Designing a minibinder against Paraglomus FAM33A

How can a small protein grip a long helical surface on which greasy side chains lie among charged and polar ones? Covering hydrocarbon is generally rewarding, but taking water from a polar group has a cost unless a new partner replaces it. This is the problem that protein FAM33A from Paraglomus poses for a 94-residue minibinder with two helices.

Target sequence: METATKALRLEFEQARTELECIEAKLEAEFKRMYEIERRATTNPYEVITRLKKLKQELETLKHDNELVTVAKQEFIHETEAQLAKNHDLLVDLQNKASIKRDPDLSHTLEKFTTLSGNWQNDIKASY

Starting binder: SEKAKEKIQYEILSFLIKLAIKFVKKIKKNAEEVLEVVKEELDDDDDGGGDDDDDDDEKKEIEKEIEELIEVVDELFDILNEQLDIVEAEDELL

Here is the predicted structure of the unmutated complex.
Amino acid sequence: METATKALRLEFEQARTELECIEAKLEAEFKRMYEIERRATTNPYEVITRLKKLKQELETLKHDNELVTVAKQEFIHETEAQLAKNHDLLVDLQNKASIKRDPDLSHTLEKFTTLSGNWQNDIKASY
Amino acid sequence: SEKAKEKIQYEILSFLIKLAIKFVKKIKKNAEEVLEVVKEELDDDDDGGGDDDDDDDEKKEIEKEIEELIEVVDELFDILNEQLDIVEAEDELL
């Protein structure tokens, strides 16, 4: 009975020591994570560097947005030219085949041209 | 307010592309109708007119031109649909 009690105490002390070791490792890990987060927040040189980086990225985004806007205007302009070209070709082929024109087609093209012009003017005024 | 303006500009752009797609569909339908009529005129059989083959050659050239128009229109349709998807995705980011 006393020998079994002695063995049980040793096993309990081993488990306790292992739990204390695990607890210490977890606490050190949490402290390290907190120190990293705190340094990033309170270090004035890191804050200034982040702000400079953000400012530079914002300038790059503004430039890229302007390039995208110009590309969309060019796409709409080219689309308008191609719609007009295809319409003129169709009308020519309809005339050669003695087939009646579709007045909805001309109306739709005029609507696109008018709205496209208004849209491009609105973008120009924004800049 | 400037975010609202940009949103409206994207909505108008989306509508422009949808209008162009609608136009392209109408062009294709009209081109296919012309093609069908021209094919029927070619199939009205050769009357045996012989020396008046210029009409048949002109109709064959018209047929070729209509088929080329349909190909161009189909390519434009695909491009417009791709751009609509891009613009709608960009609009959602706003």
């Amino acid at each position: 009975m006393e020998t079994a009690t002695k063995a049980l105490r040793l096993e309990f002390e081993q488990a306790r020591t292992e739990l204390e070791c695990i607890e210490a490792k977890l606490e050190a890990e949490f402290k390290r994570m907190y120190e990293i987060e705190r340094r990033a927040t309170t270090n004035p040189y890191e804050v200034i560097t982040r702000l400079k980086k953000l400012k530079q990225e914002l300038e790059t985004l503004k430039h890229d947005n302007e390039l995208v806007t110009v590309a969309k205007q060019e796409f709409i302009h080219e689309t308008e030219a191609q719609l007009a070209k295809n319409h003129d070709l169709l009308v020519d082929l309809q005339n050669k085949a003695s087939i009646k024109r579709d007045p909805d087609l001309s109306h739709t093209l005029e609507k696109f041209t008018t709205l496209s012009g208004n849209w491009q003017n609105d973008i120009k005024a924004s800049y | 307010s400037e975010k609202a303006k940009e949103k409206i500009q994207y909505e108008i752009l989306s509508f422009l592309i949808k209008l162009a797609i609608k136009f392209v569909k109408k062009i294709k339908k009209n081109a296919e109708e012309v093609l069908e009529v021209v094919k029927e005129e070619l199939d009205d059989d050769d009357d045996g007119g012989g020396d008046d083959d210029d009409d048949d050659d002109e109709k064959k050239e018209i047929e070729k031109e209509i088929e080329e128009l349909i190909e161009v229109v189909d390519e434009l349709f695909d491009i417009l649909n791709e751009q609509l998807d891009i613009v709608e995705a960009e609009d959602e980011l706003l």

Every structure and every verdict on binding here comes from computation, not from experiment. Each step makes one or more swaps in the running best and is compared with it, and only a favorable step is carried forward. Swaps always refer to binder residues.

1. Problem: What does E6H/K26T, in helix 1, do to the starting design? Solution: It is computed to be unfavorable. His6 only grazes target Asn65, as Glu6 does. Thr26 settles against target Leu105, which Lys26 merely brushes, while binder Tyr10 loses its packing on target Lys72. That loss may contribute, but the two swaps cannot be judged separately.

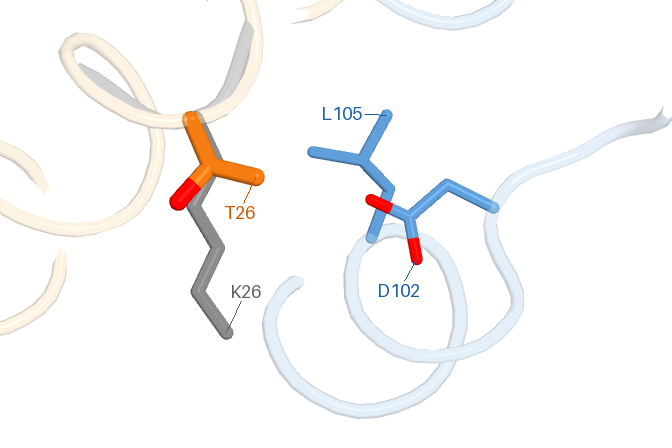
K26T with target Asp102 and Leu105, showing the old side chain in gray, the new one in orange and target residues in blue. Here and below, any dashes link polar atoms that lie close in one sampled model; a bond that most other predictions lack is treated as absent in the text.

2. Problem: How does L13I/I62G, with one swap in each helix, fare? Solution: It is expected to reduce affinity. Ile13 keeps target Lys72 and Trp119 but misses Ile76, and Gly62 has no side chain to lay against target Lys96. Binder Gln9 also loses its hydrogen bonds to target Trp119 and Ser126, and Tyr10 its packing. Thinner packing and glycine's poor helix propensity are both plausible causes.

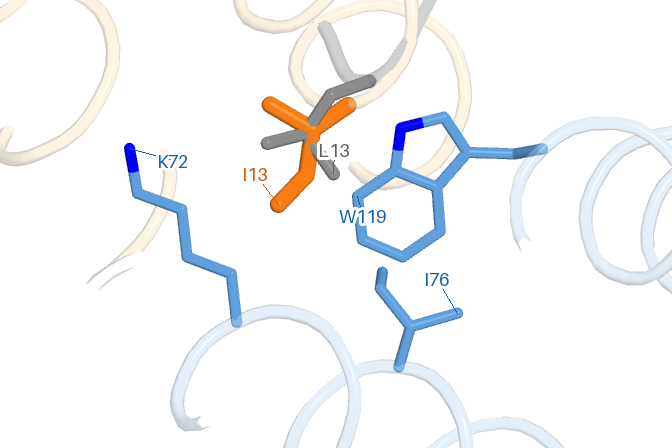
L13I beside target Lys72, Ile76 and Trp119.

3. Problem: What follows from L16Y/I66Q? Solution: The pair is computed to be strongly unfavorable, and no reliable bound structure emerges. Beforehand, Leu16 nestles among target Phe112, Leu115, Ser116 and Trp119, while Ile66 rests on target Leu93. Tyrosine may be too large and polar for that first pocket, although the glutamine could share the blame.

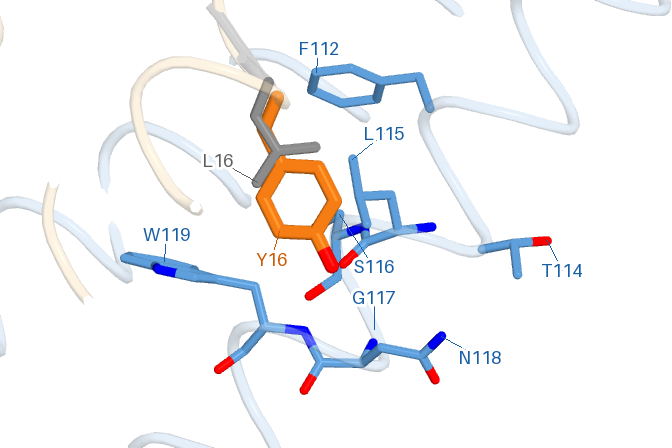
L16Y among target Phe112, Leu115, Ser116 and Trp119.

4. Problem: What is the effect of V34W/I79M? Solution: Affinity is expected to fall sharply. In the running best, Val34 of helix 1 meets target loop residue Ile99, and Ile79 of helix 2 meets target Phe75. The variant cannot be placed with confidence, so crowding by the much larger tryptophan is only a guess.

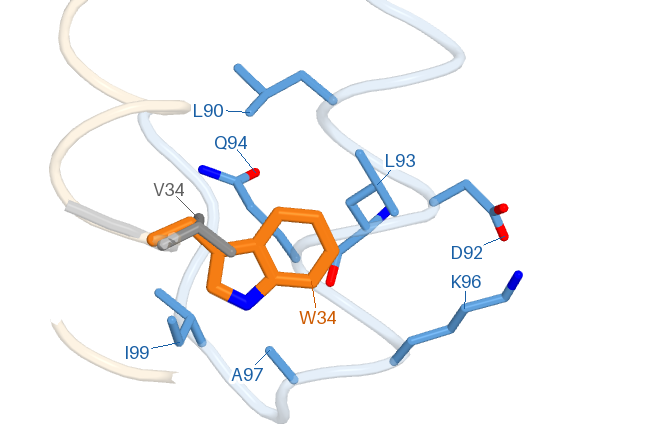
V34W near target Leu93, Gln94, Ala97 and Ile99.

5. Problem: What happens when K26D reverses a charge on helix 1? Solution: The swap is computed to be neutral, so Lys26 stays. Asp26 leans on target Leu105, and binder Tyr10 gains a hydrogen bond to target Lys72. Lysine only skims target Asp104 in this design, which suggests that its charge is contributing little.

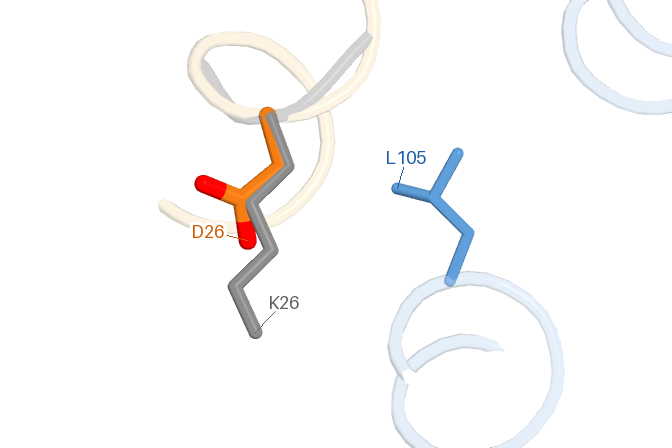
K26D next to target Leu105.

6. Problem: How does I17V/E90F compare with the running best? Solution: It is computed to be highly unfavorable, leaving no trustworthy pose. The swaps shorten Ile17, which lightly touches target Ile76, and remove the carboxylate with which Glu90 forms a salt bridge to target Lys72. Either change could be responsible.

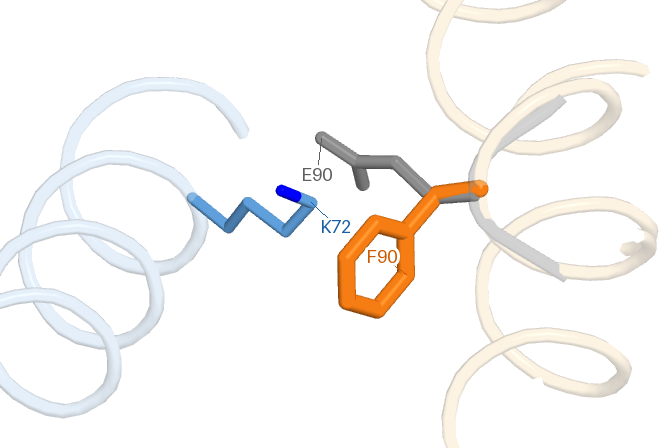
E90F alongside target Lys72.

7. Problem: What does E65L do in helix 2? Solution: Predicted affinity is about unchanged, and Glu65 is retained. Leucine preserves the packing on target Leu93 but gives up the salt bridge to target Lys96. That bridge may be worth little, or a greasier contact may compensate for it.

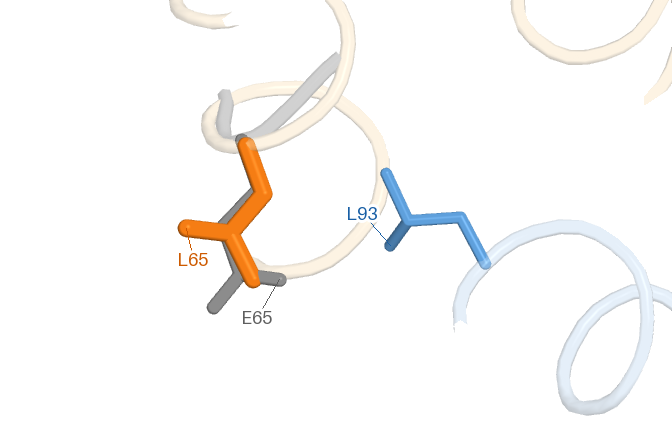
E65L beside target Leu93.

8. Problem: I27N puts an amide in place of a hydrocarbon on helix 1, with what result? Solution: It is expected to enhance affinity and joins the running best. Ile27 packs against target Asn86, His87 and Leu105, whereas Asn27 only brushes Asn86, Leu90 and Leu105. Elsewhere, binder Val72 gains contact with target Met1, and binder Leu19 leaves target Thr108. An amide may suit this partly polar neighborhood, but the contacts do not clearly explain the gain.

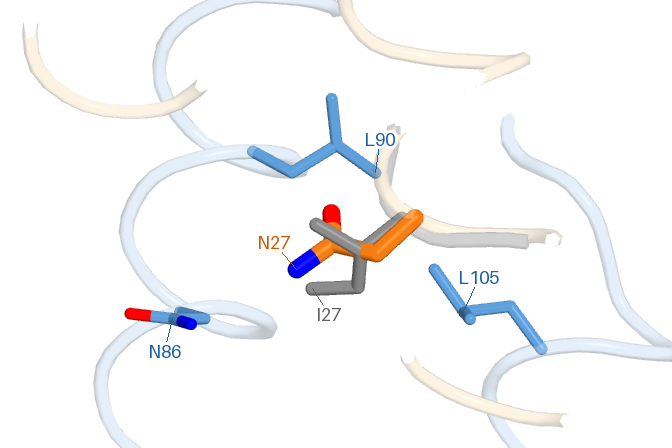
I27N with target Asn86, Leu90 and Leu105.

9. Problem: What comes of Y10E/L80T? Solution: This step is computed to be unfavorable. Glu10 replaces tyrosine's packing on target Lys72 with a salt bridge, while Thr80 scarcely reaches target Phe75, a ring that Leu80 lies against. The new ion pair apparently fails to repay the nonpolar contact lost at the two positions.

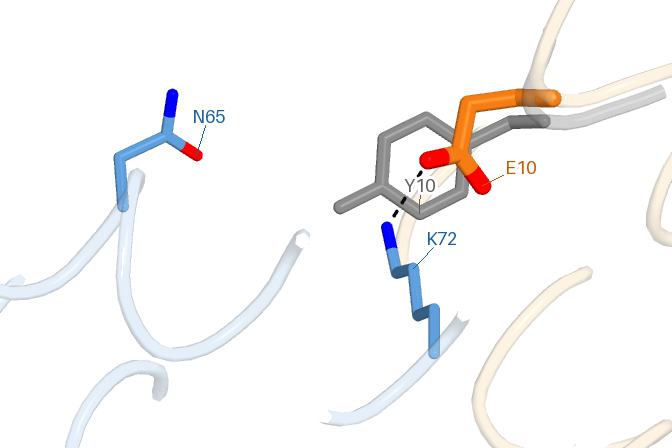
Y10E near target Asn65 and Lys72.

10. Problem: How does the binder respond to L13W/L16V, on neighboring turns of helix 1? Solution: The pair is expected to reduce affinity greatly. Trp13 adds target Phe75 to the partners of Leu13, but Val16 falls short of target Ile76 and Trp119, both reached by Leu16 in the running best. The backbone hydrogen bond between binder Gln9 and target Trp119 also disappears. Bulk at one position seems no substitute for fit at the other.

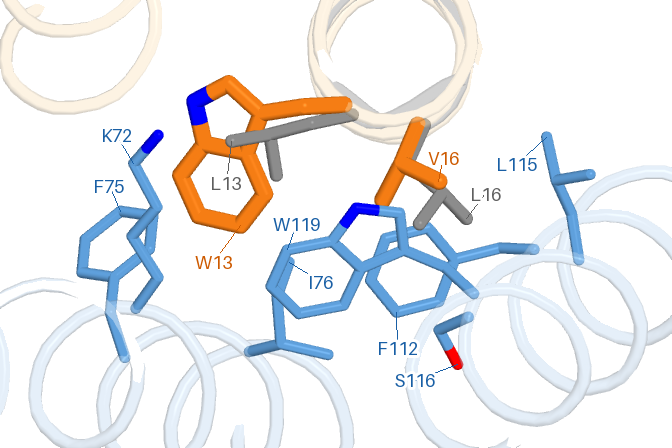
L13W/L16V among target Phe75, Ile76, Phe112, Leu115 and Trp119.

11. Problem: What does a larger side chain do in Q83W? Solution: The result is computed to be neutral, and Gln83 remains. Tryptophan keeps this helix 2 position against target Phe75 and extends to target Lys72. There appears to be room for the ring, but the added contact brings no clear benefit.

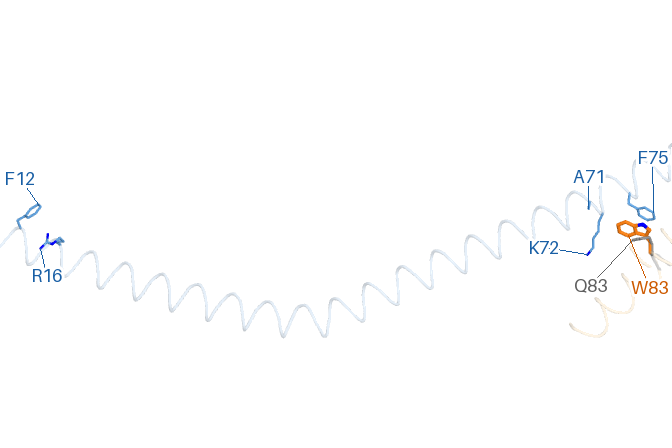
Q83W beside target Ala71, Lys72 and Phe75.

12. Problem: What is the outcome of I17S? Solution: It is computed to be strongly unfavorable. Ile17 now rests on target Phe75, whereas serine makes no lasting contact with the target. Since this swap comes alone, position 17 clearly matters to the prediction. Isoleucine probably shields the aromatic ring from water, and it may also brace the binder's own helices.

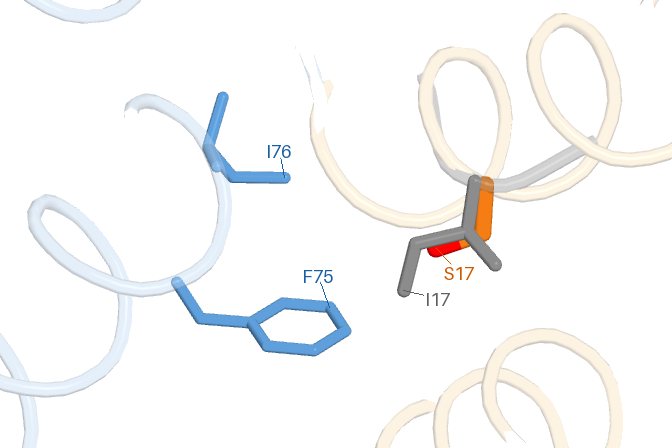
I17S with target Phe75 and Ile76.

13. Problem: Where does K26R/I66S leave the design? Solution: It is computed to be favorable, and both swaps are carried forward. Lys26 lies against target Asp104 and Leu105; Arg26 keeps both, reaches Asp102 and forms salt bridges with the two aspartates. Ser66 largely lets go of target Leu93, and helix 2 loses contacts with target Met1, Thr5 and Arg9. Arginine's broad guanidinium group is the likelier source of the gain, although neither swap is tested alone.

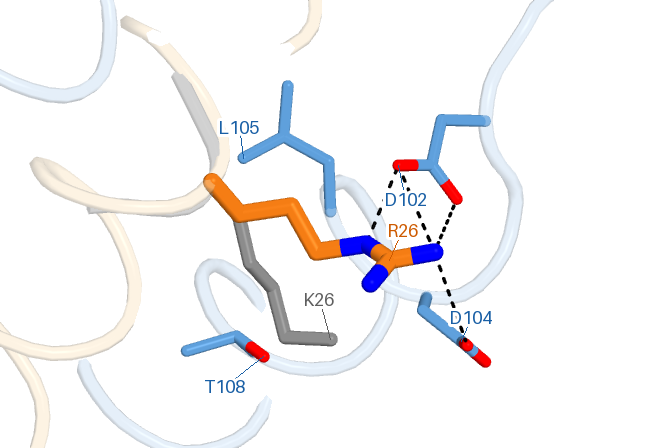
K26R near target Asp102, Asp104, Leu105 and Thr108.

14. Problem: How do the conservative swaps L19I/N30Q turn out? Solution: They are expected to reduce affinity. Ile19 retains target Lys111 and Phe112. The longer Gln30 moves its hydrogen bond from target Asp102 to Gln94, and binder Arg26 stops packing on Asp102. Disturbance around that loop aspartate may outweigh a new contact between binder Phe15 and target Lys111.

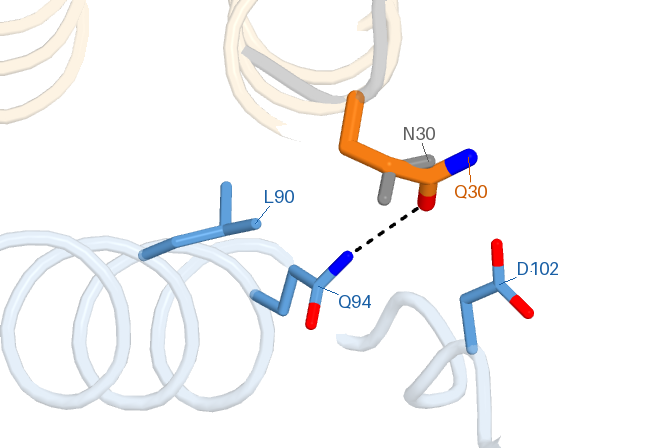
N30Q among target Leu90, Gln94 and Asp102.

15. Problem: What about K22A/N30Q? Solution: The combination is computed to be unfavorable. Ala22 gives up a faint contact with target Thr108. Gln30 hydrogen-bonds to both target Gln94 and Asp102, while binder Arg26 loses its packing on target Asp104. A broken bond to Asp102 therefore cannot explain both this step and the previous one; an unsettled Arg26 might.

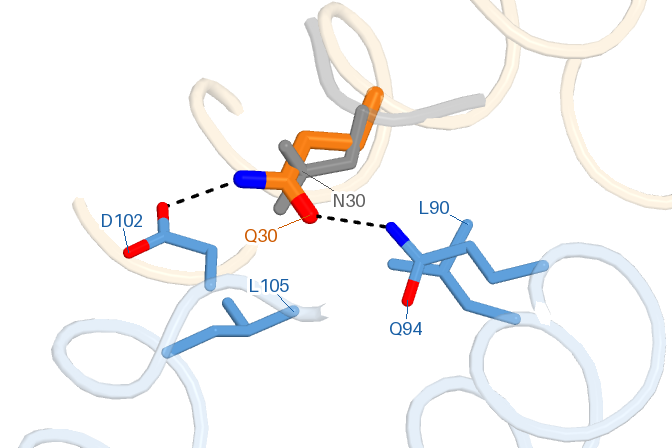
N30Q with target Leu90, Gln94, Asp102 and Leu105.

16. Problem: What happens when I12T brings a hydroxyl to helix 1? Solution: Affinity is expected to stay much the same, so Ile12 is kept. Threonine still sits against target Leu115 and Trp119, though binder Tyr10 loses its packing on target Lys72. Being branched like isoleucine, threonine may preserve enough of the shape.

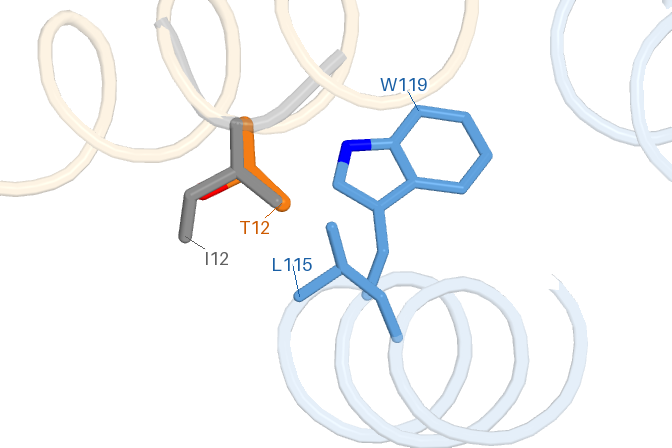
I12T beside target Leu115 and Trp119.

17. Problem: N30Q/Q83N lengthens one amide and shortens another, to what effect? Solution: It is expected to reduce affinity. Gln30 bonds to target Gln94 in place of Asp102. Asn83 stays on target Phe75, but binder Leu80 slips off that ring. All three designs containing Gln30 fare worse, which points to asparagine as the better fit, though a second swap is always present.

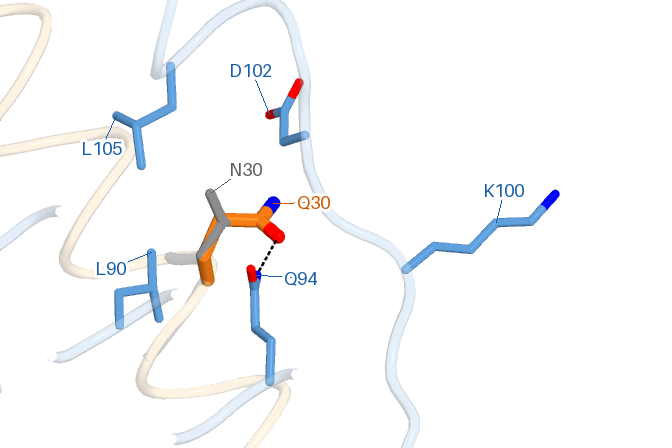
N30Q near target Leu90, Gln94, Lys100 and Asp102.

18. Problem: How does L13A/F23M perform? Solution: It is computed to be very unfavorable. Ala13 keeps target Trp119 but loses Lys72 and Ile76, and Met23 keeps target Leu83, Leu105, Thr108 and Leu109 but loses His87. Other contacts shift along helix 1, with binder Ile12 leaving target Leu115 and binder Gln9 exchanging its backbone hydrogen bond to Trp119 for other contacts with that residue. Trimming two hydrophobic anchors probably loosens the helix's fit.

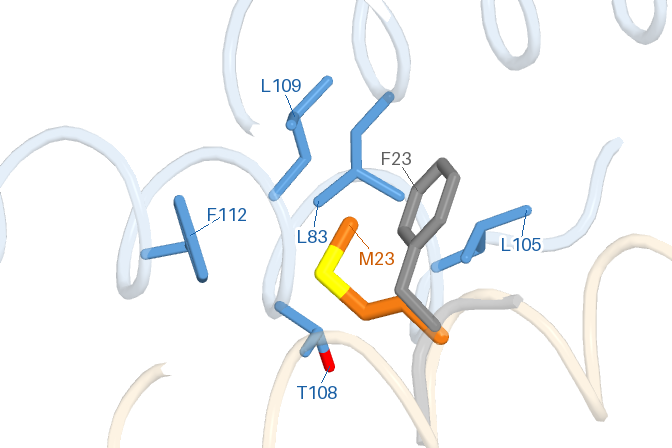
F23M among target Leu83, Leu105, Thr108, Leu109 and Phe112.

19. Problem: What does D55E do in helix 2? Solution: It is computed to be neutral and is not adopted. Neither side chain has a stable contact with the target, and the charge is conserved, so the interface presumably feels little difference.

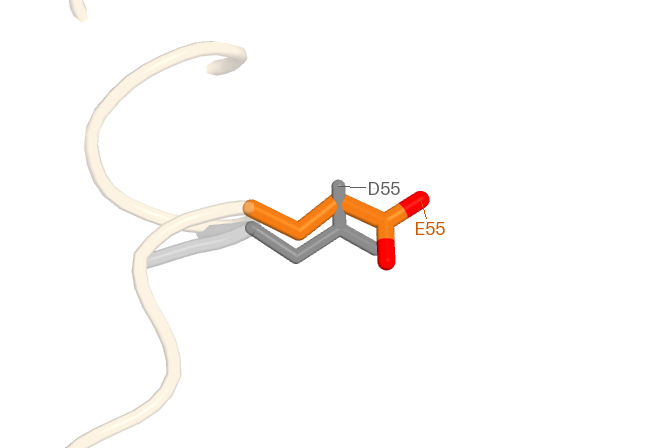
D55E, with no target residue near enough to be drawn.

The overall best design is I27N/K26R/I66S. Its interface is predicted with confidence, and it is computed to be far more favorable than the start.

Final binder: SEKAKEKIQYEILSFLIKLAIKFVKRNKKNAEEVLEVVKEELDDDDDGGGDDDDDDDEKKEIEKESEELIEVVDELFDILNEQLDIVEAEDELL

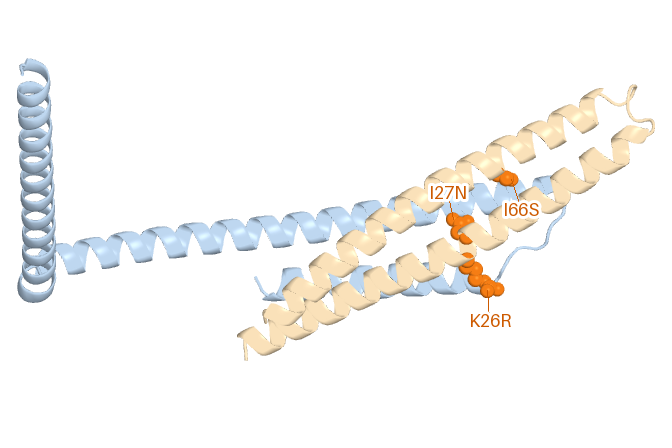
The whole final complex, with the target in pale blue, the binder in pale orange and the side chains changed by I27N/K26R/I66S as orange spheres.

What does this target want from a binder? The predictions favor a hydrophobic stripe along helix 1: Leu13 and Leu16 against target Ile76 and Trp119, Leu19 and Ala20 against target Phe112, and aromatic Phe23 among target Leu83, His87 and Leu109. They also favor nonpolar Ile17. On helix 2, Leu69 covers target Leu89 and Leu90, while Ile79 and Leu80 cover target Phe75.

Toward the target's acidic loop region, the predictions favor polar side chains of suitable reach: Arg26 bridging target Asp102 and Asp104, Asn30 bonding to Asp102, and asparagine over isoleucine at binder position 27. Binder positions 12, 55, 65 and 83 tolerate the single swaps tried, and the best design manages without a hydrophobe at 66.

The predictions disfavor serine at binder position 17. On the evidence of paired swaps, they also advise against reshaping Leu13, Leu16 or Phe23, lengthening Asn30, enlarging Val34, shrinking Leu80 or removing the charge of Glu90.